Editing a minibinder against DNA polymerase III subunit beta

The target is DNA polymerase III subunit beta from an unclassified Boseongicola, possibly just one domain of it.

Target sequence: MHAEIESRKDEIAEICRRYRVRRLDLFGSAARCTDFDPETSDADFLVDFRRPLPDDMLRCFMGLKFDLADALGRRVDLASMGAIRNKRMQALIDRSRETVYDCKASSAVDAA

Starting binder sequence: MTIEEMYEKVAKKPDELFDELDEETLKGLSKERVRAYYMQLKRPSDRANFLRFVLFILERKAQ

A model of the two together, with the target as the first chain:
């Protein structure tokens, strides 16, 4: 996970709690740390929201995207877990994805 | 149009899929609200990801 993302993990967690996120994963260049340009690269995230889904899910998706972008000072591409239908695209994402927030992450983070 | 056809179209032509979404397809989601958010997004990749999330919601509501 790139330092630009790692240094903001507490703020990201606060935003995720605000929008009722279950899990947020980083993928792409920021997760690989090999081709991420701190000045120009987008941050790519996968999101899953807690159940039951609220009536205002569209607002939550958009609010999460823009609040993450503001916190990281860069554009954020936000995609929903389970909405990627292209198997090659999904496999590439899965190779780089790294969990940034999990609503049960206190236990998982403490164990790591 | 089937949900699978919509997912295929969103990857290639998100604006065409958005124009084809009607109130019946949206199953209680307001087209006006969807449009308001969609029009804030400038990049095709952002529009595609937003529409994928719309389709994801619709699938979950159908269950």
């Amino acid at each position: 996970m790139h330092a630009e993302i790692e240094s903001r993990k507490d703020e990201i967690a606060e935003i995720c709690r605000r929008y009722r996120v279950r899990r947020l994963d980083l993928f792409g260049s920021a997760a690989r740390c090999t081709d991420f340009d701190p000045e120009t690269s987008d941050a790519d995230f996968l999101v899953d929201f807690r159940r039951p889904l609220p009536d205002d899910m569209l607002r939550c998706f958009m609010g999460l995207k823009f609040d993450l972008a503001d916190a990281l000072g860069r554009r954020v591409d936000l995609a929903s877990m389970g909405a990627i239908r292209n198997k090659r695209m999904q496999a590439l994402i899965d190779r780089s994805r790294e969990t940034v927030y999990d609503c049960k992450a206190s236990s998982a983070v403490d164990a790591a | 149009m089937t949900i699978e056809e919509m997912y295929e179209k969103v990857a290639k032509k998100p604006d065409e899929l958005f124009d084809e979404l009607d109130e019946e397809t949206l199953k209680g989601l307001s087209k006006e609200r969807v449009r308001a958010y969609y029009m804030q997004l400038k990049r095709p990749s952002d529009r595609a990801n937003f529409l994928r999330f719309v389709l994801f919601i619709l699938e979950r509501k159908a269950q």

All structures and binding outcomes here are computed predictions, and none has been tested by experiment.

The first design makes Y7R, R43M, F50W and F56V, and computed binding goes down sharply. No reliable pose emerges, so only the old contacts can guide us. In the binder, Tyr7 of helix 1 rests on target Ala83 and Arg85, loop residue Arg43 pairs with target Asp42 and Asp77, and Phe56 of helix 4 grazes the target's Ser80 to Ala83 stretch. Binder Phe50, also in helix 4, lies against the target's hydrophobic Leu58, Phe61 and Met62. Tryptophan may crowd that patch, and a new arginine may repel target Arg85, but neither idea is tested alone. The starting sequence remains the incumbent, the best design so far.

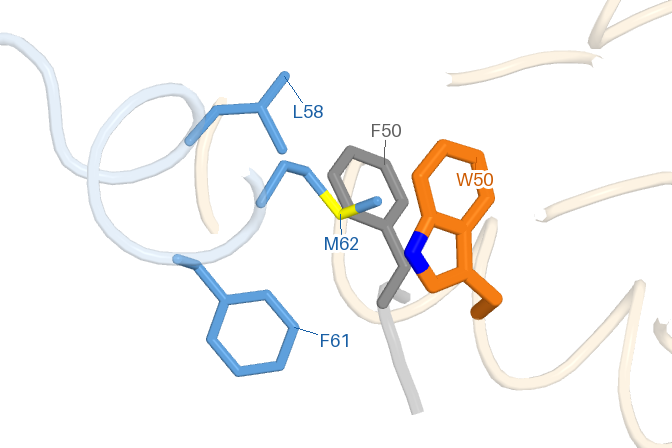
F50W beside target Leu58, Phe61 and Met62, with the old side chain gray, the new one orange and target residues blue. Each close-up shows one of several predicted models, with close polar atoms joined by dashes; the text counts only contacts that most of the models share.

With Y37F, L41I, R43W and S45N, computed binding is about level. Binder Phe37 in helix 3 covers target Leu58, Arg59 and Met62 as tyrosine did, suggesting that the hydroxyl matters little. In the binder's loop, Ile41 keeps target Met62 but loses Lys65, while Trp43 leans on target Arg75 without the old salt bridges. Asn45, like the serine before it, only brushes target Asp77. New contacts, including a salt bridge from binder Arg33 to target Asp56, may offset the losses. The incumbent stays.

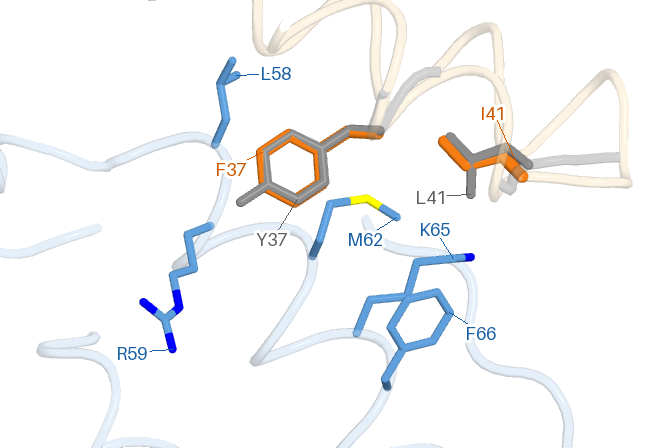
Y37F and L41I near target Leu58, Arg59, Met62, Lys65 and Phe66.

The design with Q40I, F53N, I57F and E59D is expected to be a weaker binder. In helix 4, binder Phe53 reaches target Phe49, Met57, Leu58, Phe61 and Ser80. Asparagine hydrogen-bonds to Ser80 but keeps only Phe61 among those nonpolar partners, probably a poor trade. Binder Phe57 swaps target Leu58 for Phe61, the shorter Asp59 loses the salt bridge to target Arg85, and binder position 40 stays peripheral. These edits are dropped.

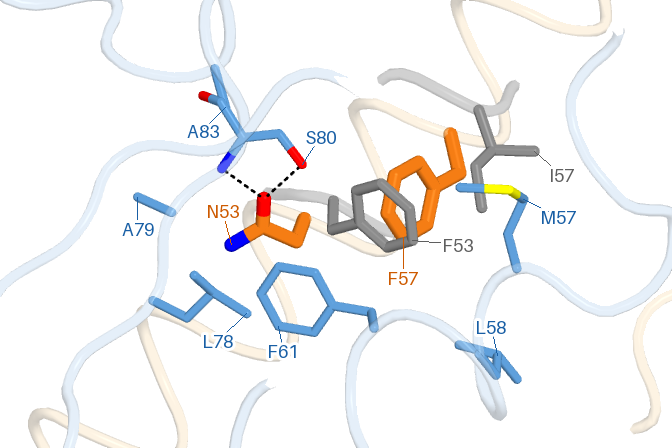
F53N and I57F among target Met57, Leu58, Phe61 and Ser80.

Next come R33M, Q40S, L41F and S45T, and computed binding goes down. Binder positions 33 and 40 in helix 3 and 45 in helix 4 give up their faint contacts with the target. Binder Phe41 meets target Met62 and Lys65 just as leucine did, but binder Phe50 loses target Phe61. The larger ring might disturb nearby packing, though that is only an inference, and the incumbent stands.

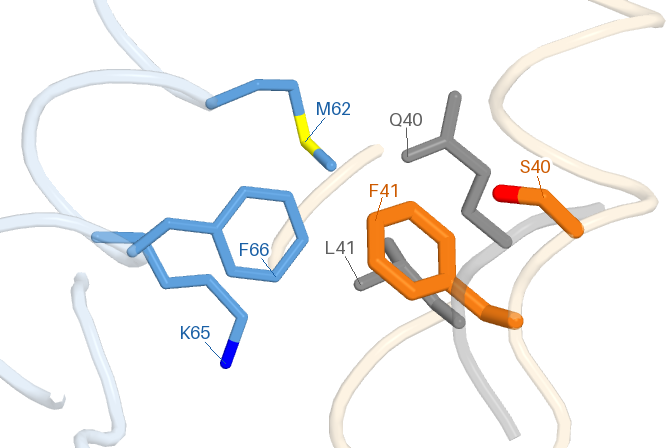
L41F and Q40S beside target Met62, Lys65 and Phe66.

E32A, Q40K, F56N and R60E together give a design expected to be a stronger binder. The clearest change is in helix 4, where binder Arg60 sits close to target Arg51, positive against positive. Glutamate replaces that repulsion with a salt bridge and packing. Binder Ala32 makes no lasting contact, and Lys40 and Asn56 only skim the target, while binder Phe53 loses target Ser80 and binder Ile57 loses target Leu58. The charge reversal is the likeliest source of the gain, though it is not isolated. All four edits enter the new incumbent.

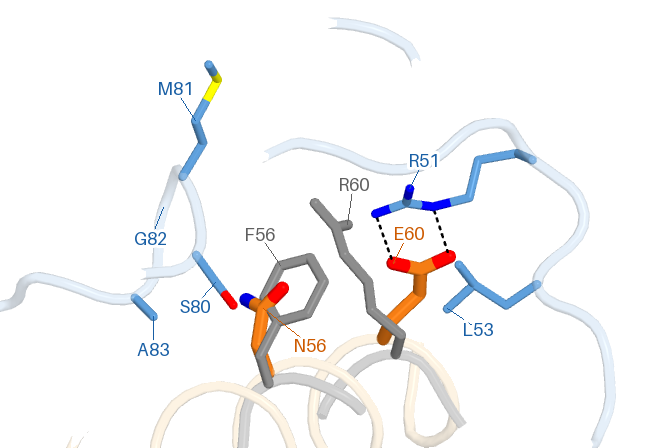
F56N and R60E with target Arg51, Leu53 and Ser80 to Ala83.

After R33E and K61M, computed binding is essentially unchanged. Binder position 33 in helix 3 now rests on target Leu58 whether it is arginine or glutamate, so the contact probably uses the side chain's nonpolar stem rather than its charge. Binder position 61 in helix 4 has no stable partner either way. Neither edit is kept.

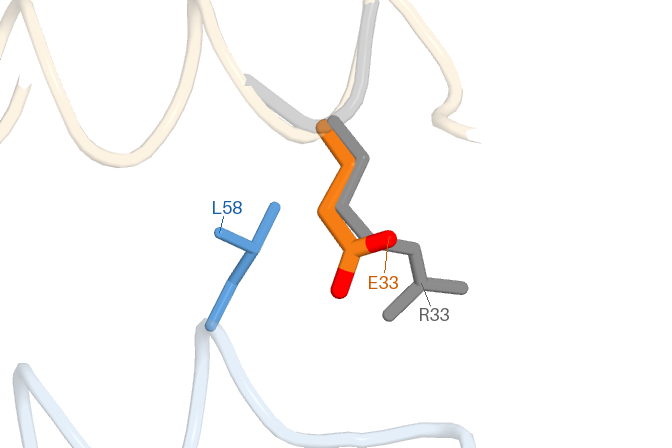
R33E next to target Leu58.

For E59K and E60D, computed binding goes down steeply. The binder's two helix 4 glutamates form salt bridges, Glu59 with target Arg85 and Glu60 with target Arg51, and neither replacement holds a contact. Lysine has the wrong charge for an arginine partner, and aspartate may be too short. The pose shifts, taking binder Tyr7 off target Ala83 and Arg85 and bringing binder Lys27 to target Asp55 and Asp56. The incumbent keeps its glutamates.

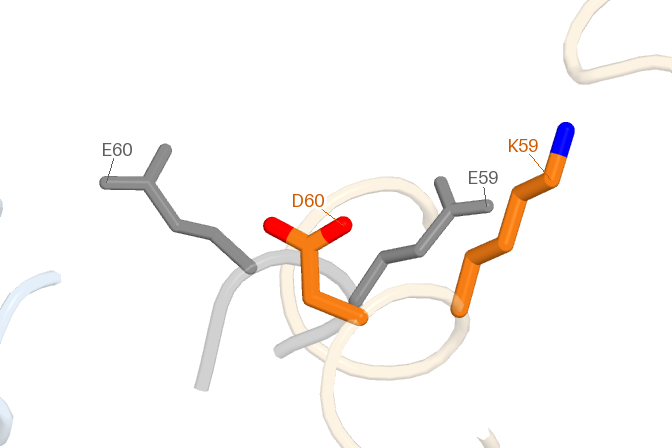
E60D and E59K, with the old binder overlaid on the new pose and no target residue near enough to draw.

The pair L41S and R52K is expected to be a much weaker binder, with no dependable pose. In the incumbent, loop residue Leu41 covers target Met62 and Lys65, and Arg52 of helix 4 lies against target Ala83. Serine removes most of a hydrophobic side chain, while lysine keeps the charge but lacks arginine's flat end. Either could matter, and both are discarded.

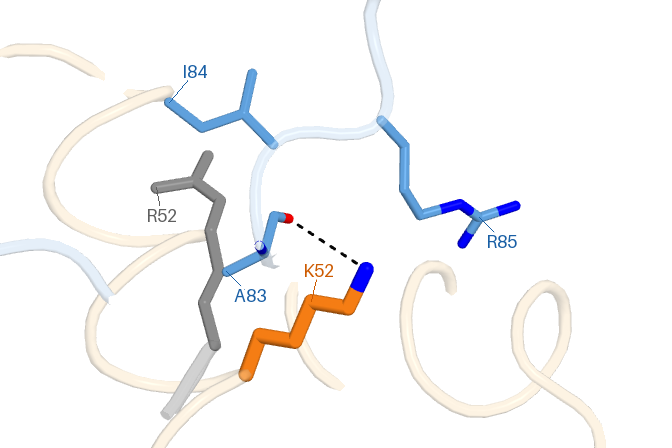
R52K near target Ala83, Ile84 and Arg85.

R52L and F53W follow, and computed binding goes down by a wide margin, again without a trustworthy pose. Leucine may not reproduce the contact between binder Arg52 and target Ala83. Tryptophan must fit where binder Phe53 already meets target Phe49, Met57, Leu58 and Phe61, and it may simply be too large. The incumbent is retained.

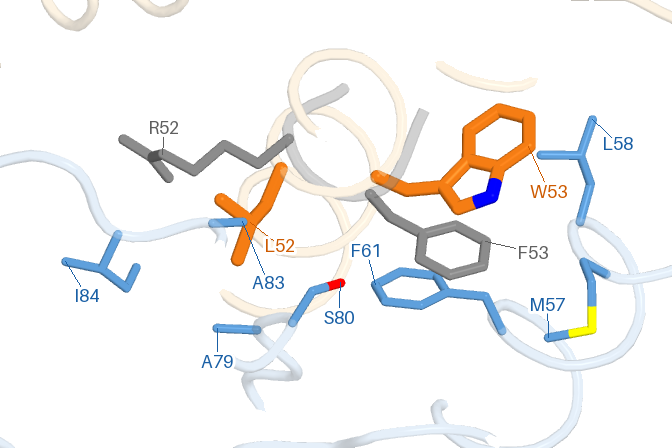
F53W and R52L placed on the incumbent's pose, near target Met57, Leu58, Phe61 and Ala83.

Combining Y37R, N49S, F53Y and E59D gives what is expected to be a far weaker binder, and no convincing complex is modelled. Binder Arg37 would bring positive charge toward target Arg59, and binder Tyr53 a hydroxyl into a hydrophobic site. In helix 4, serine shortens the Asn49 side chain that lies on target Leu78 and Ala79, and aspartate shortens the reach to target Arg85. The blame cannot be divided, and nothing is carried forward.

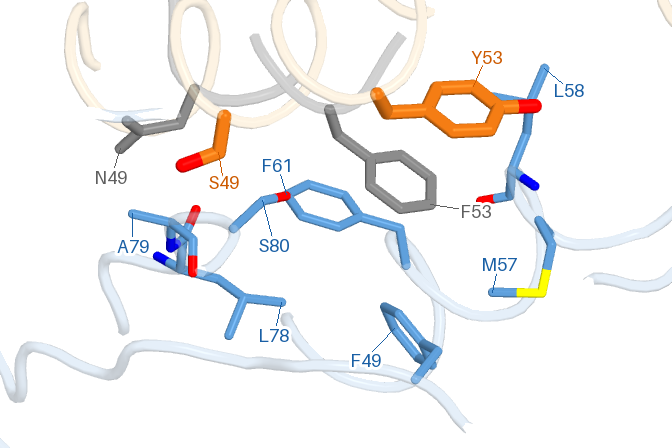
F53Y and N49S placed on the incumbent's pose, with target Phe49, Met57, Leu58, Phe61, Leu78 and Ala79.

With E4D and N56Q, computed binding goes down heavily. In helix 1, binder Asp4 touches target Arg85 and hydrogen-bonds to the backbone of target Asn86, but lacks glutamate's salt bridge. Binder Gln56 goes beyond asparagine's light touch, packing against target Gly82 and hydrogen-bonding to Ser80 and the Ala83 backbone. Yet the pose moves, pulling binder Tyr7 off target Ala83 and Arg85 and binder Tyr37 off target Leu58. New hydrogen bonds apparently cannot repay those losses, so the incumbent stays.

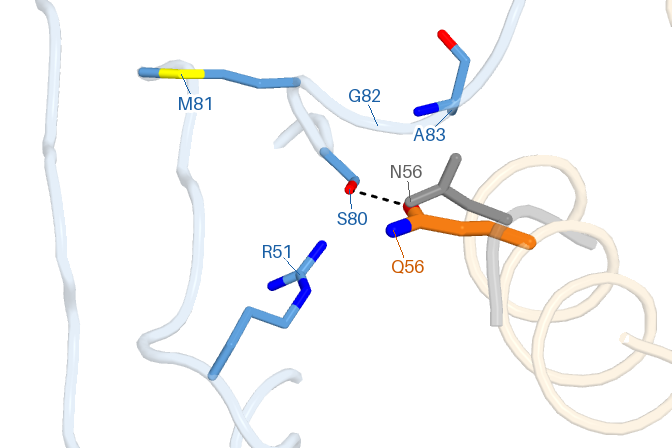
N56Q beside target Arg51 and Ser80 to Ala83.

The design carrying Y7W and E59L is expected to be a far weaker binder. Both edits remove partners of target Arg85: binder Tyr7 packs against it and hydrogen-bonds to it, and binder Glu59 pairs with its charge. Trp7 finds no lasting contact, and Leu59 merely grazes target Ile84. In the altered pose, binder Glu4 loses its bridge to Arg85 too, which suggests that these three residues work together. Both edits are dropped.

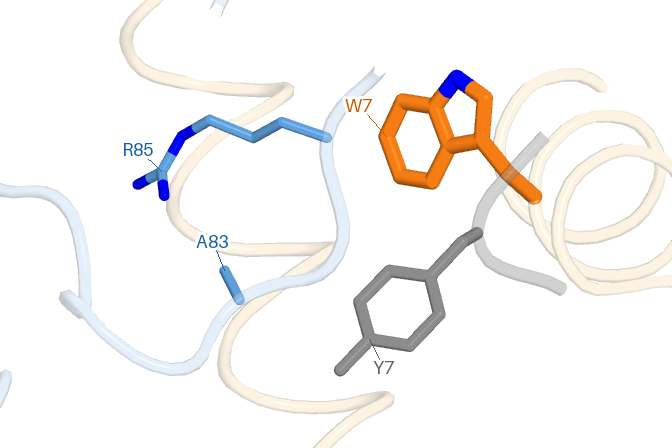
Y7W next to target Ala83 and Arg85.

When Y7Q, V34Y, D46I and V54Q are made, computed binding goes down drastically and no pose can be trusted. Glutamine removes the binder ring lying on target Arg85, and isoleucine cannot replace the salt bridge from binder Asp46, in helix 4, to target Lys65. Binder Val34 in helix 3 and Val54 in helix 4 hardly reach target Leu58, so their replacements might instead upset the binder's own packing. The incumbent holds.

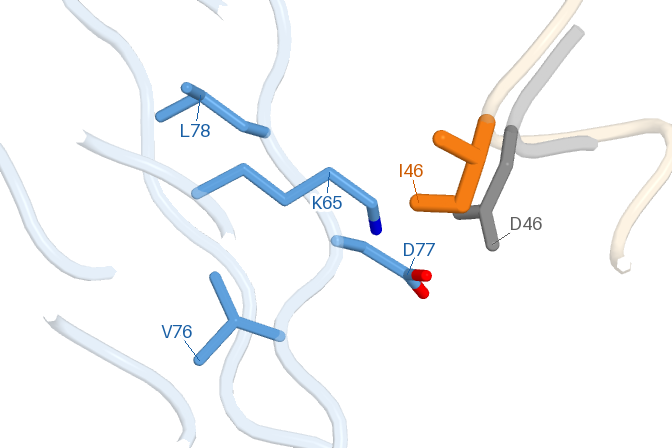
D46I placed on the incumbent's pose, near target Lys65, Val76, Asp77 and Leu78.

E4T, R33K, Y37I and R43K make an expected weaker binder. Binder Thr4 loses target Arg85, and binder Ile37 keeps target Leu58 and Met62 but not Arg59. Binder Lys43 forfeits the bridges to target Asp42 and Asp77 while staying near positive Arg75, and binder Lys33 still meets target Leu58. Binder Asp46 gains a bridge to Arg75, but packing on target Met62 and Lys65 thins. The losses plausibly add up, and the edits are set aside.

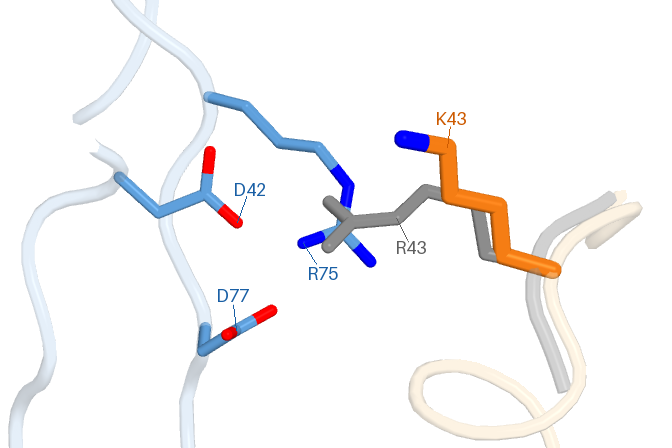
R43K among target Asp42, Arg75 and Asp77.

With L29I and K31L, computed binding goes up. Neither original residue has a lasting target contact. Binder Ile29, in the loop before helix 3, now just brushes target Met57 and Leu58, while Leu31 in that helix remains out of contact. So small a change at the interface does not explain the gain, which might come from the binder's own fold. Both edits join the incumbent.

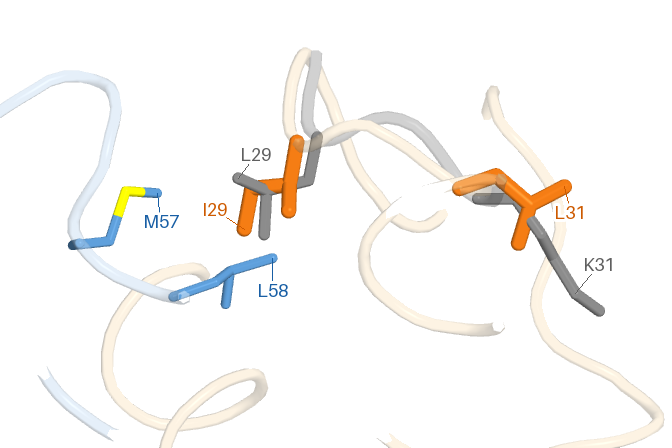
L29I and K31L with target Met57 and Leu58.

The design with V34I, R43M, N49S and R52K is expected to be a weaker binder. Binder Met43 stays against target Arg75 but cannot bridge to target Asp42. Binder Ser49 no longer packs against target Leu78 and Ala79, and binder Lys52 only grazes target Ala83, so helix 4 seems to loosen its hold. Binder Ile34 is as marginal at target Leu58 as valine was. The incumbent is unchanged.

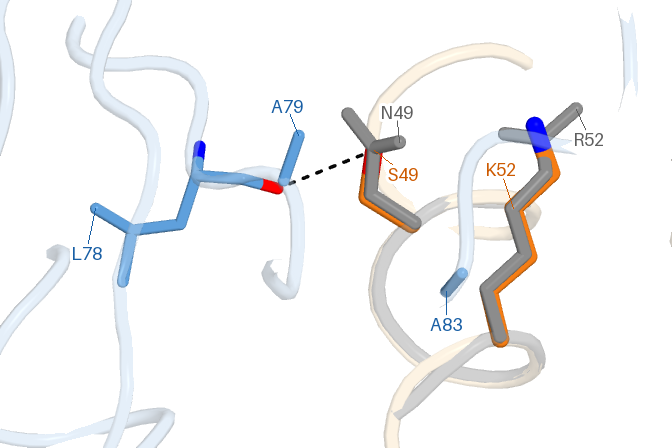
N49S and R52K beside target Leu78, Ala79 and Ala83.

For I29Y and E60R, computed binding goes down markedly. Binder Arg60 trades the salt bridge with target Arg51 for the original like-charge encounter. Binder Tyr29 brushes only target Met57, and binder Ile57 loses its packing on that residue. This fits a preference for glutamate at position 60, although the tyrosine may share the blame. Neither edit is kept.

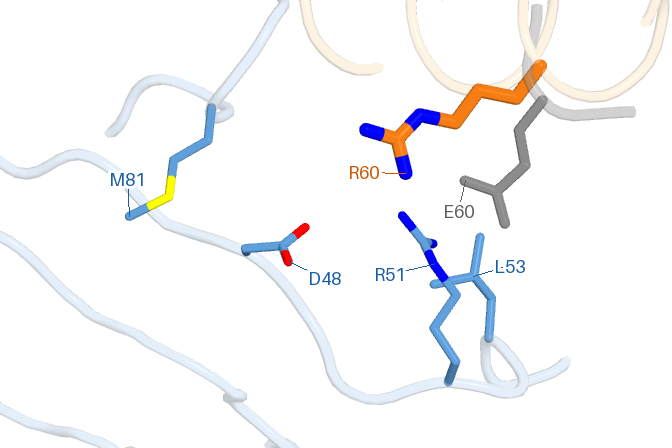
E60R near target Asp48, Arg51, Leu53 and Met81.

The best design overall carries L29I, K31L, E32A, Q40K, F56N and R60E. It has a confidently modelled interface and is expected to be a much stronger binder than the start.

Final binder sequence: MTIEEMYEKVAKKPDELFDELDEETLKGISLARVRAYYMKLKRPSDRANFLRFVLNILEEKAQ

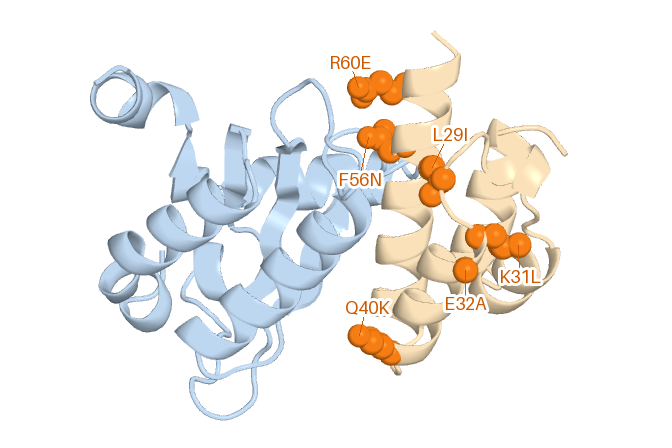
The final complex, with the target pale blue, the binder pale orange and side chains that differ from the start as orange spheres.

The predictions favor a hydrophobic center, with binder Phe50 and Phe53 covering the target surface around Leu58 and Phe61, and Ile57 beside target Met57. Alongside these, they favor tyrosine or phenylalanine at binder position 37, and a medium-sized nonpolar residue at 41 for target Met62. Binder Asn49 and Arg52 extend the packing to target Leu78, Ala79 and Ala83.

Around that center, the predictions favor acids facing the target's positive charges: binder Glu4 and Glu59, supported by Tyr7, for Arg85, Glu60 for Arg51, and Asp46 for Lys65. Binder Arg43 pairs with target Asp42 but appears replaceable in some settings. They disfavor shortening the glutamates, placing positive charges opposite target arginines, and making the central phenylalanines larger or more polar, although each of these changes was tried only alongside other edits.